Designing an antibody against a Methylovorus DUF2171 protein

A lone lysine, set in a helix, stands out among the hydrophobic and acidic residues at this site on the DUF2171 domain-containing protein from Methylovorus. The binder is an antibody Fv. All structures and binding effects described here are computed, not measured, and may be mistaken.

Target sequence: MSVSHAILPGMPVLSAQNTKVGTVDGLEGTNLIKLTKDEQGQHHYIPKDWVASTDNAEVKLSCDEKRAVSEWLTQPN

Starting design: VH: EVQLLESGGGLVQPGGSLRLSCAASGFTFSEYYMAWVRQAPGKGLEWVSRIYGLENLIHYADSVKGRFTISRDNSKNTLYLQMNSLRAEDTAVYYCAGASLVEDDDGFLWVESYYQHWGQGTLVTVSS VL: DIQMTQSPSSLSASVGDRVTITCRASQSIYDYLAWYQQKPGKAPKLLIYKASTLQTGVPSRFSGSGSGTEFSLTISGLQPDDFATYYCQQYQGSPVTFGQGTKVEIK

Antibody residues are marked HC (heavy chain) or LC (light chain) and numbered sequentially along each chain, not by an antibody scheme. Residues without a chain label belong to the target. Each variant is made from the best design so far and compared with it, and its mutations carry forward only where stated.

The first variant combines HC Y52F and HC L54G in CDR-H2 with HC Y114E in CDR-H3. The starting design has no reliable pose, so the old residues have no assignable contacts. The ranking is essentially unchanged. The variant's placement is also uncertain, leaving nothing to interpret.

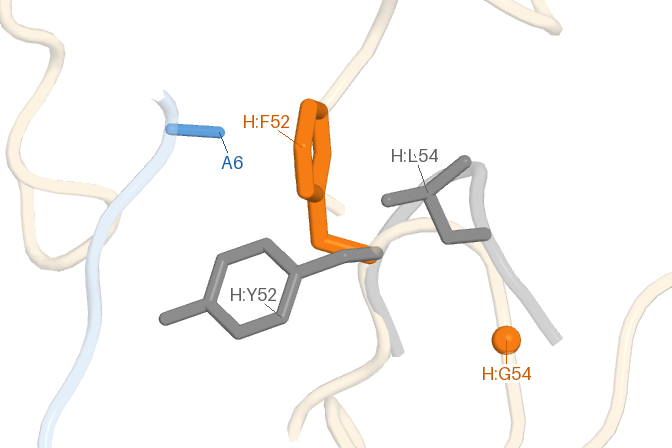
HC Y52F and HC L54G near Ala6, with the old binder laid onto the new pose, old side chains in gray, new ones in orange and target residues in blue. The close-ups each come from a single predicted structure, whose polar contacts are dashed; the discussion ignores those that don't recur across predictions.

HC S30I in CDR-H1, HC L109I in CDR-H3 and LC Q92K in CDR-L3 likewise replace residues whose contacts are unknown. This variant ranks worse. With no dependable pose for either design, contacts cannot explain why.

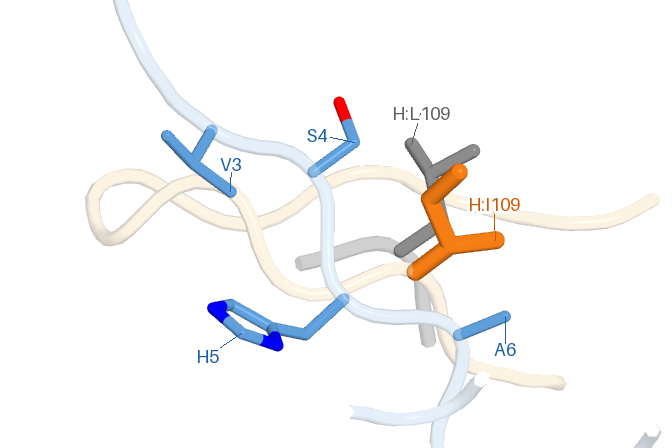
HC L109I with Val3, Ser4, His5 and Ala6.

HC Y52F returns alongside LC Y32R in CDR-L1 and LC S94N in CDR-L3, again with no prior contacts to go on. The modelled interface improves greatly, and all three mutations carry forward. HC Phe52 lies against Leu8, LC Arg32 touches Leu27 and hydrogen-bonds to the Gly29 backbone, and LC Asn94 hydrogen-bonds to both the backbone and side chain of Asp25. Pairing a hydrophobic contact with polar anchors plausibly settles the pose, though no single mutation can be credited.

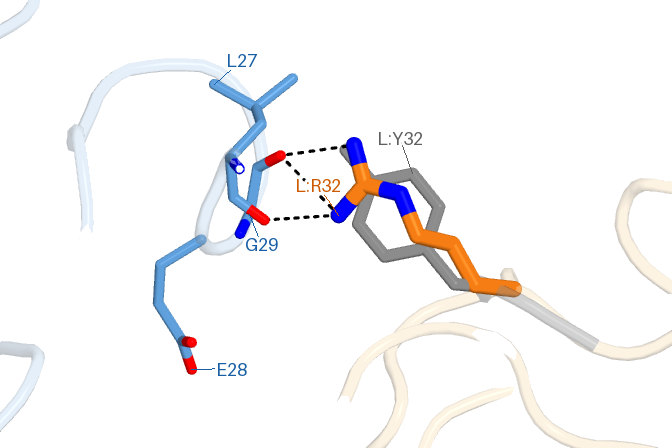
LC Y32R with Leu27, Glu28 and Gly29.

HC L109T changes a residue that rests on Ala6 and forms backbone-to-backbone hydrogen bonds with His5 and Ile7. The modelled interaction holds steady. Threonine keeps these contacts, probably because main-chain pairing asks little of this side chain.

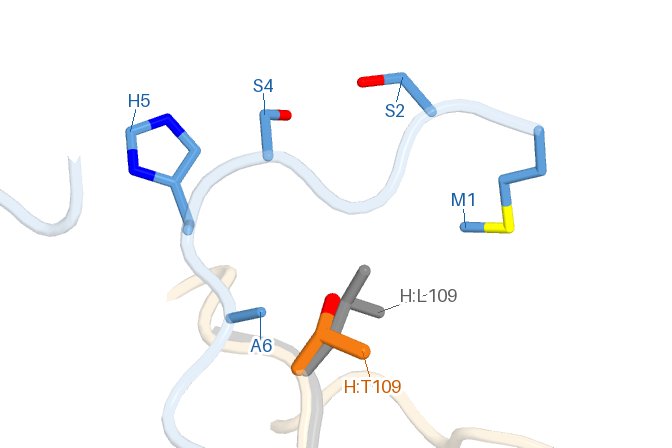
HC L109T with Ser4, His5 and Ala6.

The next variant joins HC F52Y, HC L101N in CDR-H3 and LC Y30W in CDR-L1. Beforehand, HC Phe52 packs against Leu8, HC Leu101 grazes it, and LC Tyr30 covers Glu28 and Gly29 while hydrogen-bonding to Glu28. The modelled interaction gets much weaker. Both new aromatics keep the old contacts, and HC Tyr52 adds Pro9, but HC Asn101 makes no lasting contact. Elsewhere, hydrogen bonds to His5 and the Asp25 side chain disappear, suggesting a wider shift whose source is unclear.

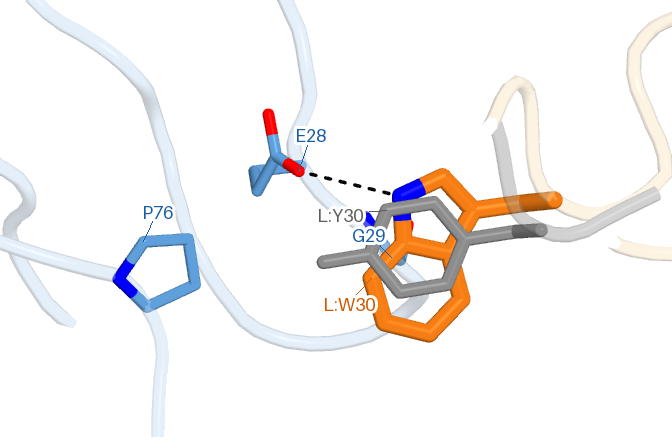
LC Y30W with Glu28, Gly29 and Pro76.

HC L109V shortens the leucine that touches Ala6 and pairs with the His5 and Ile7 backbone. It ranks about the same. Valine preserves the pairing and packs against both His5 and Ala6, again suggesting that the main chain matters most here.

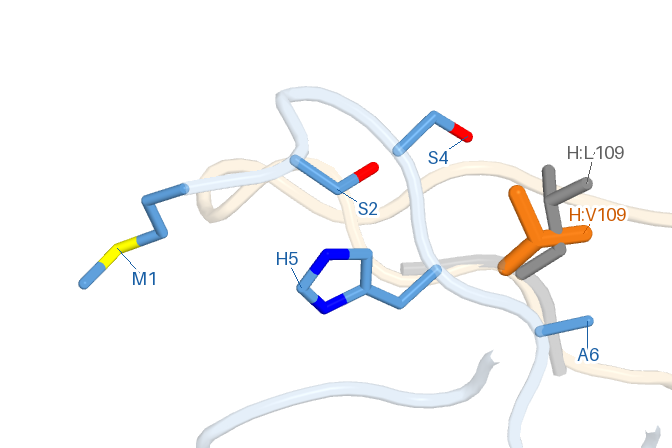
HC L109V with Ser4, His5 and Ala6.

HC H59L in CDR-H2, HC D106Y in CDR-H3 and LC N94L replace, respectively, a contact with Pro9, a salt bridge to Lys48 and the hydrogen bonds to Asp25. The result ranks far worse, and the antibody can no longer be placed reliably. Removing polar partners from two parts of the site may be responsible.

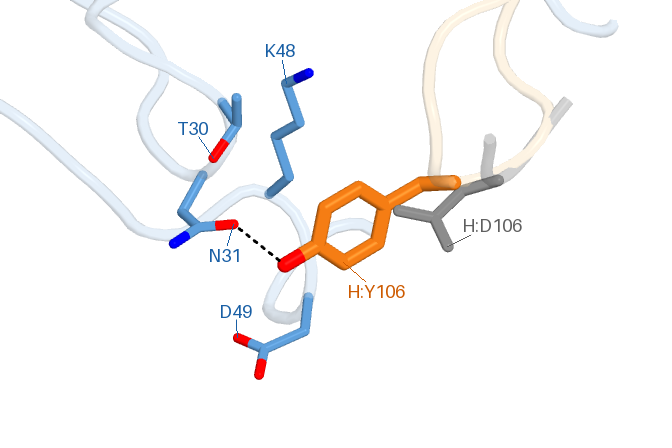
HC D106Y with Lys48 and Asp49.

LC Y30L alone replaces the tyrosine that lies over Glu28 and Gly29 and hydrogen-bonds to Glu28. The modelled interface deteriorates sharply. Leucine only brushes Glu28, while LC Arg32 and LC Gln92 lose their hydrogen bonds to the backbone of Gly29 and Leu27, respectively. The tyrosine's reach and hydroxyl therefore seem to help hold its neighbours against the target too.

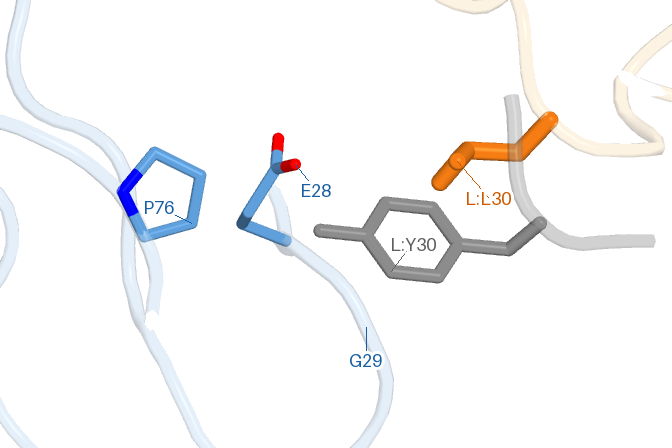
LC Y30L with Glu28, Gly29 and Pro76.

HC D104T and HC V111I in CDR-H3 come with LC Y30F. The old residues form a salt bridge with Lys48, touch Pro9 and hydrogen-bond to Glu28, in that order. This combination ranks much worse and yields no trustworthy pose. Threonine lacks the charge and phenylalanine the hydroxyl, and either loss could contribute.

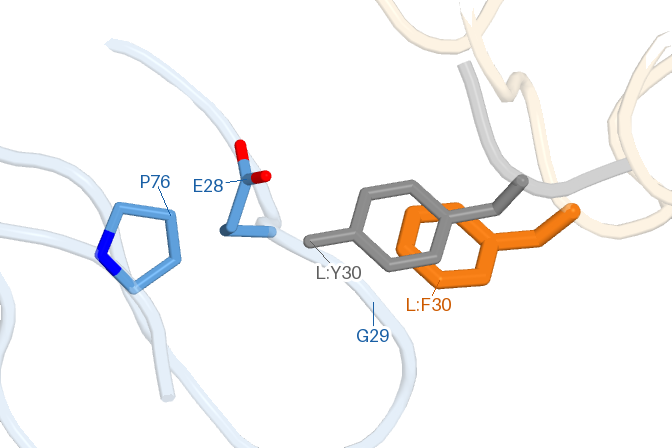
LC Y30F with Glu28, Gly29 and Pro76.

HC Y33N alters a CDR-H1 residue with no consistent target contact. The ranking hardly moves. Asparagine also stays clear of the target, and the contacts gained and lost elsewhere appear to balance.

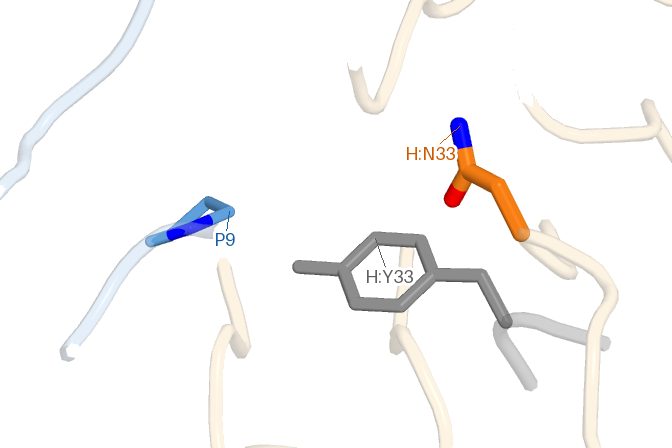
HC Y33N with Pro9.

Another variant carries HC D104Y, HC V111I and LC Q92G. HC Asp104 pairs with Lys48, HC Val111 touches Pro9, and LC Gln92 hydrogen-bonds to Glu28 and the Leu27 backbone. The modelled interaction gets weaker. HC Tyr104 now meets Leu27 and HC Ile111 spans Leu8 and Pro9, but LC Gly92 has no steady contact. The added packing apparently does not repay the lost salt bridge and hydrogen bonds.

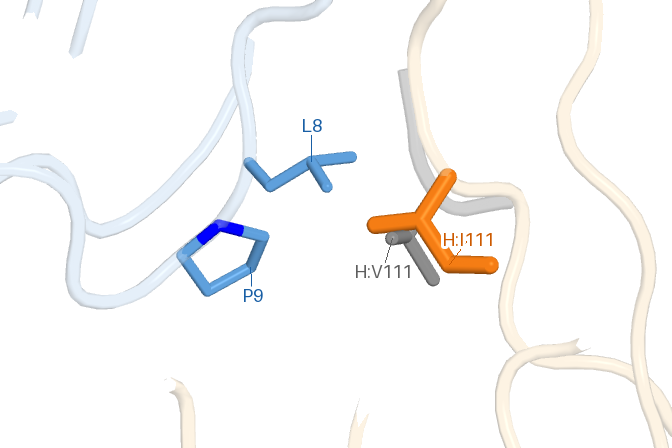
HC V111I with Leu8 and Pro9.

HC L57I in CDR-H2, HC D104N and LC Y30R change a leucine lying against Leu8 and Gly10, an aspartate paired with Lys48 and the tyrosine on Glu28. The variant ranks far worse, with its pose unresolved. Loss of the negative charge or the aromatic ring is a plausible cause, but the effects cannot be separated.

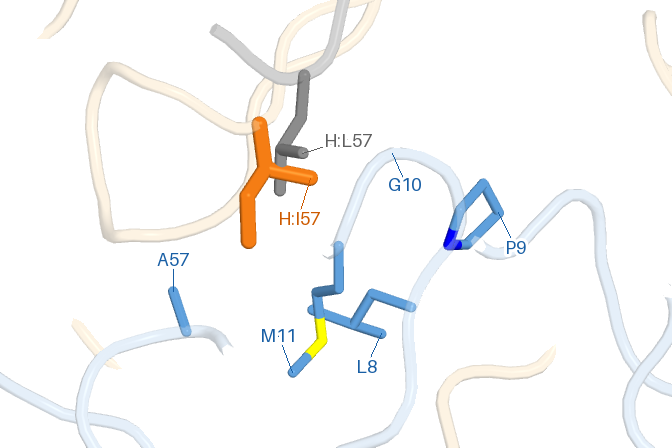
HC L57I with Leu8, Pro9, Gly10 and Met11.

On its own, HC H59L replaces the histidine that touches Pro9. The modelled interaction is about as strong as before. Leucine makes no lasting contact, so this packing looks dispensable. The earlier setback involving HC H59L more likely comes from HC D106Y, LC N94L or the combination.

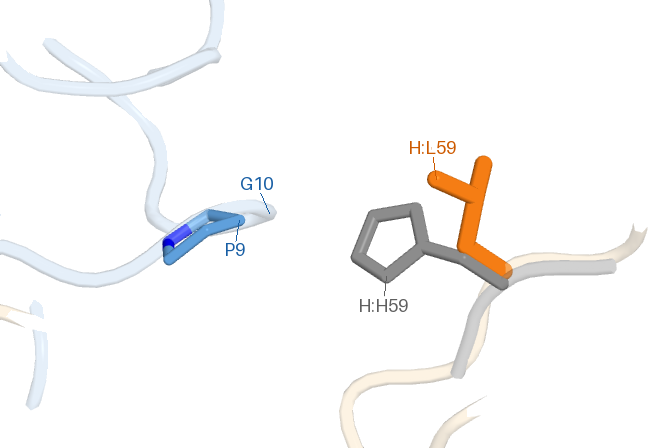
HC H59L with Pro9 and Gly10.

HC L101K, LC Y30L and LC N94Y affect a glancing contact with Leu8 and the hydrogen bonds to Glu28 and Asp25. Together they rank much worse, and no reliable pose emerges. LC Y30L is very costly by itself, so little can be inferred about the other two.

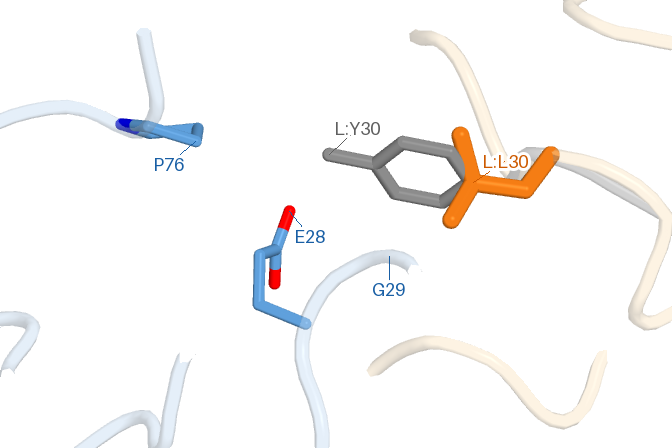
LC Y30L with Glu28, Gly29 and Pro76, the variant laid onto the earlier design's pose.

HC H59T is next combined with HC W110L in CDR-H3 and LC R32N. HC His59 touches Pro9, HC Trp110 spans Ile7, Gly26, Leu27 and Lys48, and LC Arg32 engages Leu27 and Gly29. The modelled interface deteriorates severely. HC Leu110 retains only Leu27, and the other two new residues lose steady contact. The shorter side chains probably cannot reach across this surface.

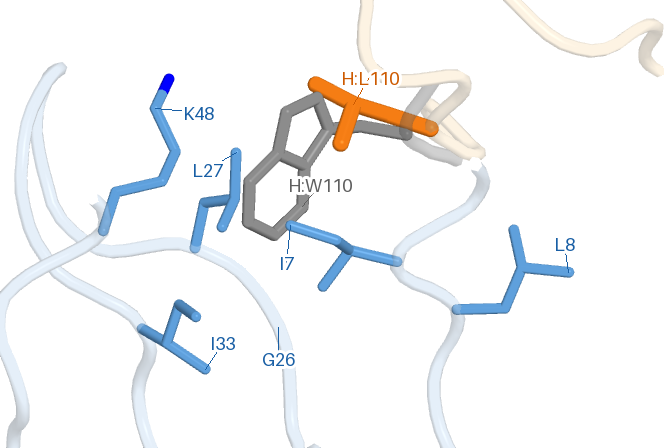
HC W110L with Ile7, Gly26, Leu27 and Lys48.

HC D104P, HC F108Y and LC Y30R replace a salt-bridge partner of Lys48, a CDR-H3 ring nestled among Ile7, Lys48, Val51 and Thr54, and the tyrosine on Glu28. This set ranks far worse and leaves the pose uncertain. Proline could distort the loop, the added hydroxyl could suit the largely nonpolar surroundings poorly, or losing LC Tyr30 could be enough.

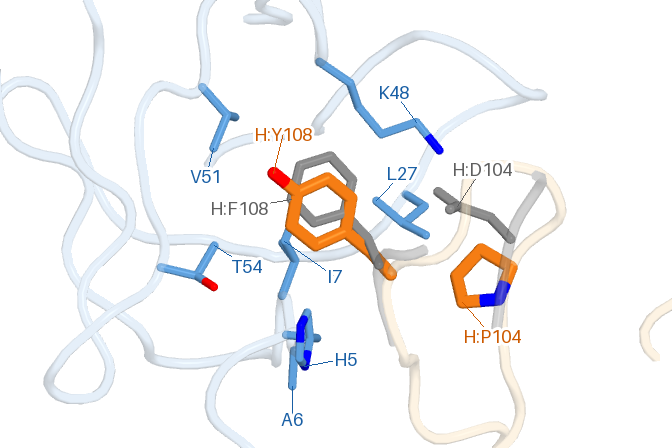
HC F108Y and HC D104P with Ile7, Leu27, Lys48, Val51 and Thr54.

HC V111N puts a polar amide in place of the valine resting on Pro9. The modelled interaction gets stronger, and this becomes the best design so far. Asparagine still touches Pro9, and HC Tyr33 now reaches Leu8. A small loop adjustment is possible, but no new hydrogen bond to the target appears, and the contacts do not clearly explain the gain.

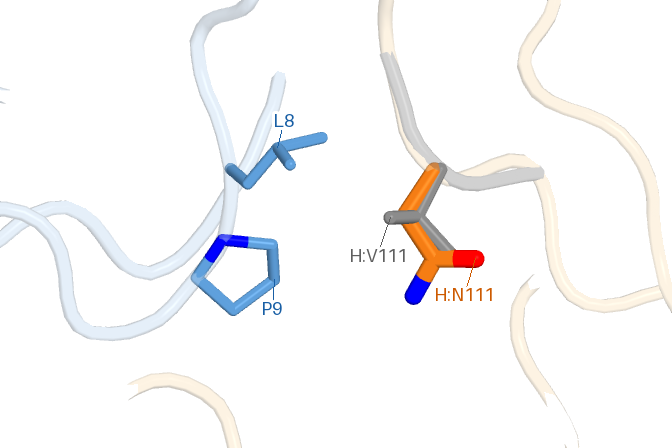
HC V111N with Leu8 and Pro9.

HC S100R, HC D106M and HC S113E all fall in CDR-H3, where the aspartate forms a salt bridge with Lys48 and neither serine steadily contacts the target. The variant ranks better, and all three mutations are kept. HC Met106 lies against Lys48 and Asp49, HC Asp105 takes up a salt bridge to Lys48, and HC His59 gains a hydrogen bond to the Pro9 backbone. Methionine may suit a spot beside acidic Asp49 while a neighbour supplies the charge. HC Arg100 and HC Glu113 stay off the target but could shape the loop, so the gain belongs to the set.

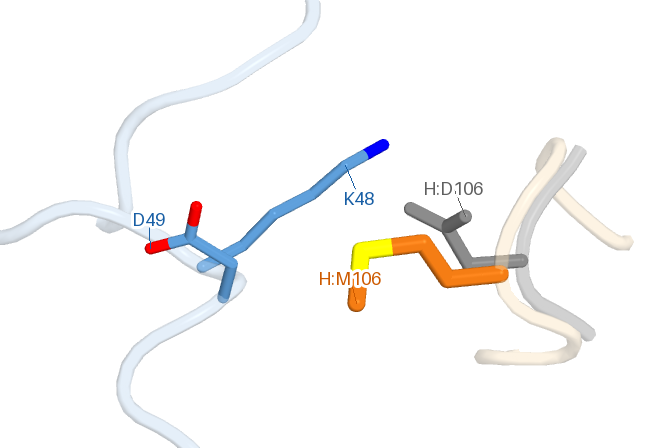
HC D106M with Lys48 and Asp49.

That variant is the best overall, ranking far above the start with a confidently predicted interface. It carries HC Y52F, S100R, D106M, V111N and S113E, plus LC Y32R and S94N.

Final design: VH: EVQLLESGGGLVQPGGSLRLSCAASGFTFSEYYMAWVRQAPGKGLEWVSRIFGLENLIHYADSVKGRFTISRDNSKNTLYLQMNSLRAEDTAVYYCAGARLVEDDMGFLWNEEYYQHWGQGTLVTVSS VL: DIQMTQSPSSLSASVGDRVTITCRASQSIYDRLAWYQQKPGKAPKLLIYKASTLQTGVPSRFSGSGSGTEFSLTISGLQPDDFATYYCQQYQGNPVTFGQGTKVEIK

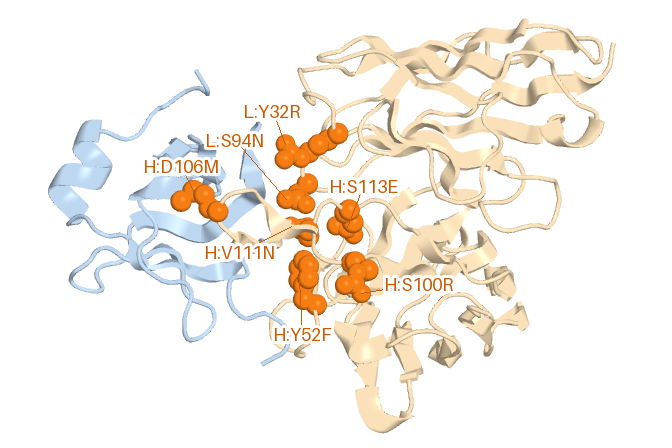
The whole final complex, with the target in pale blue, the binder in pale orange and side chains that differ from the start as orange spheres.

The predictions favor a CDR-H3 that meets Lys48 with acidic side chains, here HC Asp104 and HC Asp105, with HC Met106 packed alongside. They also favor aromatic bulk around Ile7, with HC Phe108 extending to Val51 and Thr54 and HC Trp110 to Leu27. HC position 109 pairs with the target backbone and accepts leucine, threonine or valine. Around Leu8 and Pro9, HC Phe52 and HC Leu57 supply hydrophobic packing, while HC position 111 does better with asparagine than valine.

From Asp25 to Gly29, the predictions favor side chains that hydrogen-bond to the target: LC Tyr30, LC Arg32, LC Gln92 and LC Asn94. The clearest mutation to avoid is LC Y30L, and every variant lacking that tyrosine ranks far worse. Replacing the other light-chain partners, neutralizing HC Asp104 or shrinking HC Trp110 also looks unfavorable, although that evidence comes only from combined mutations.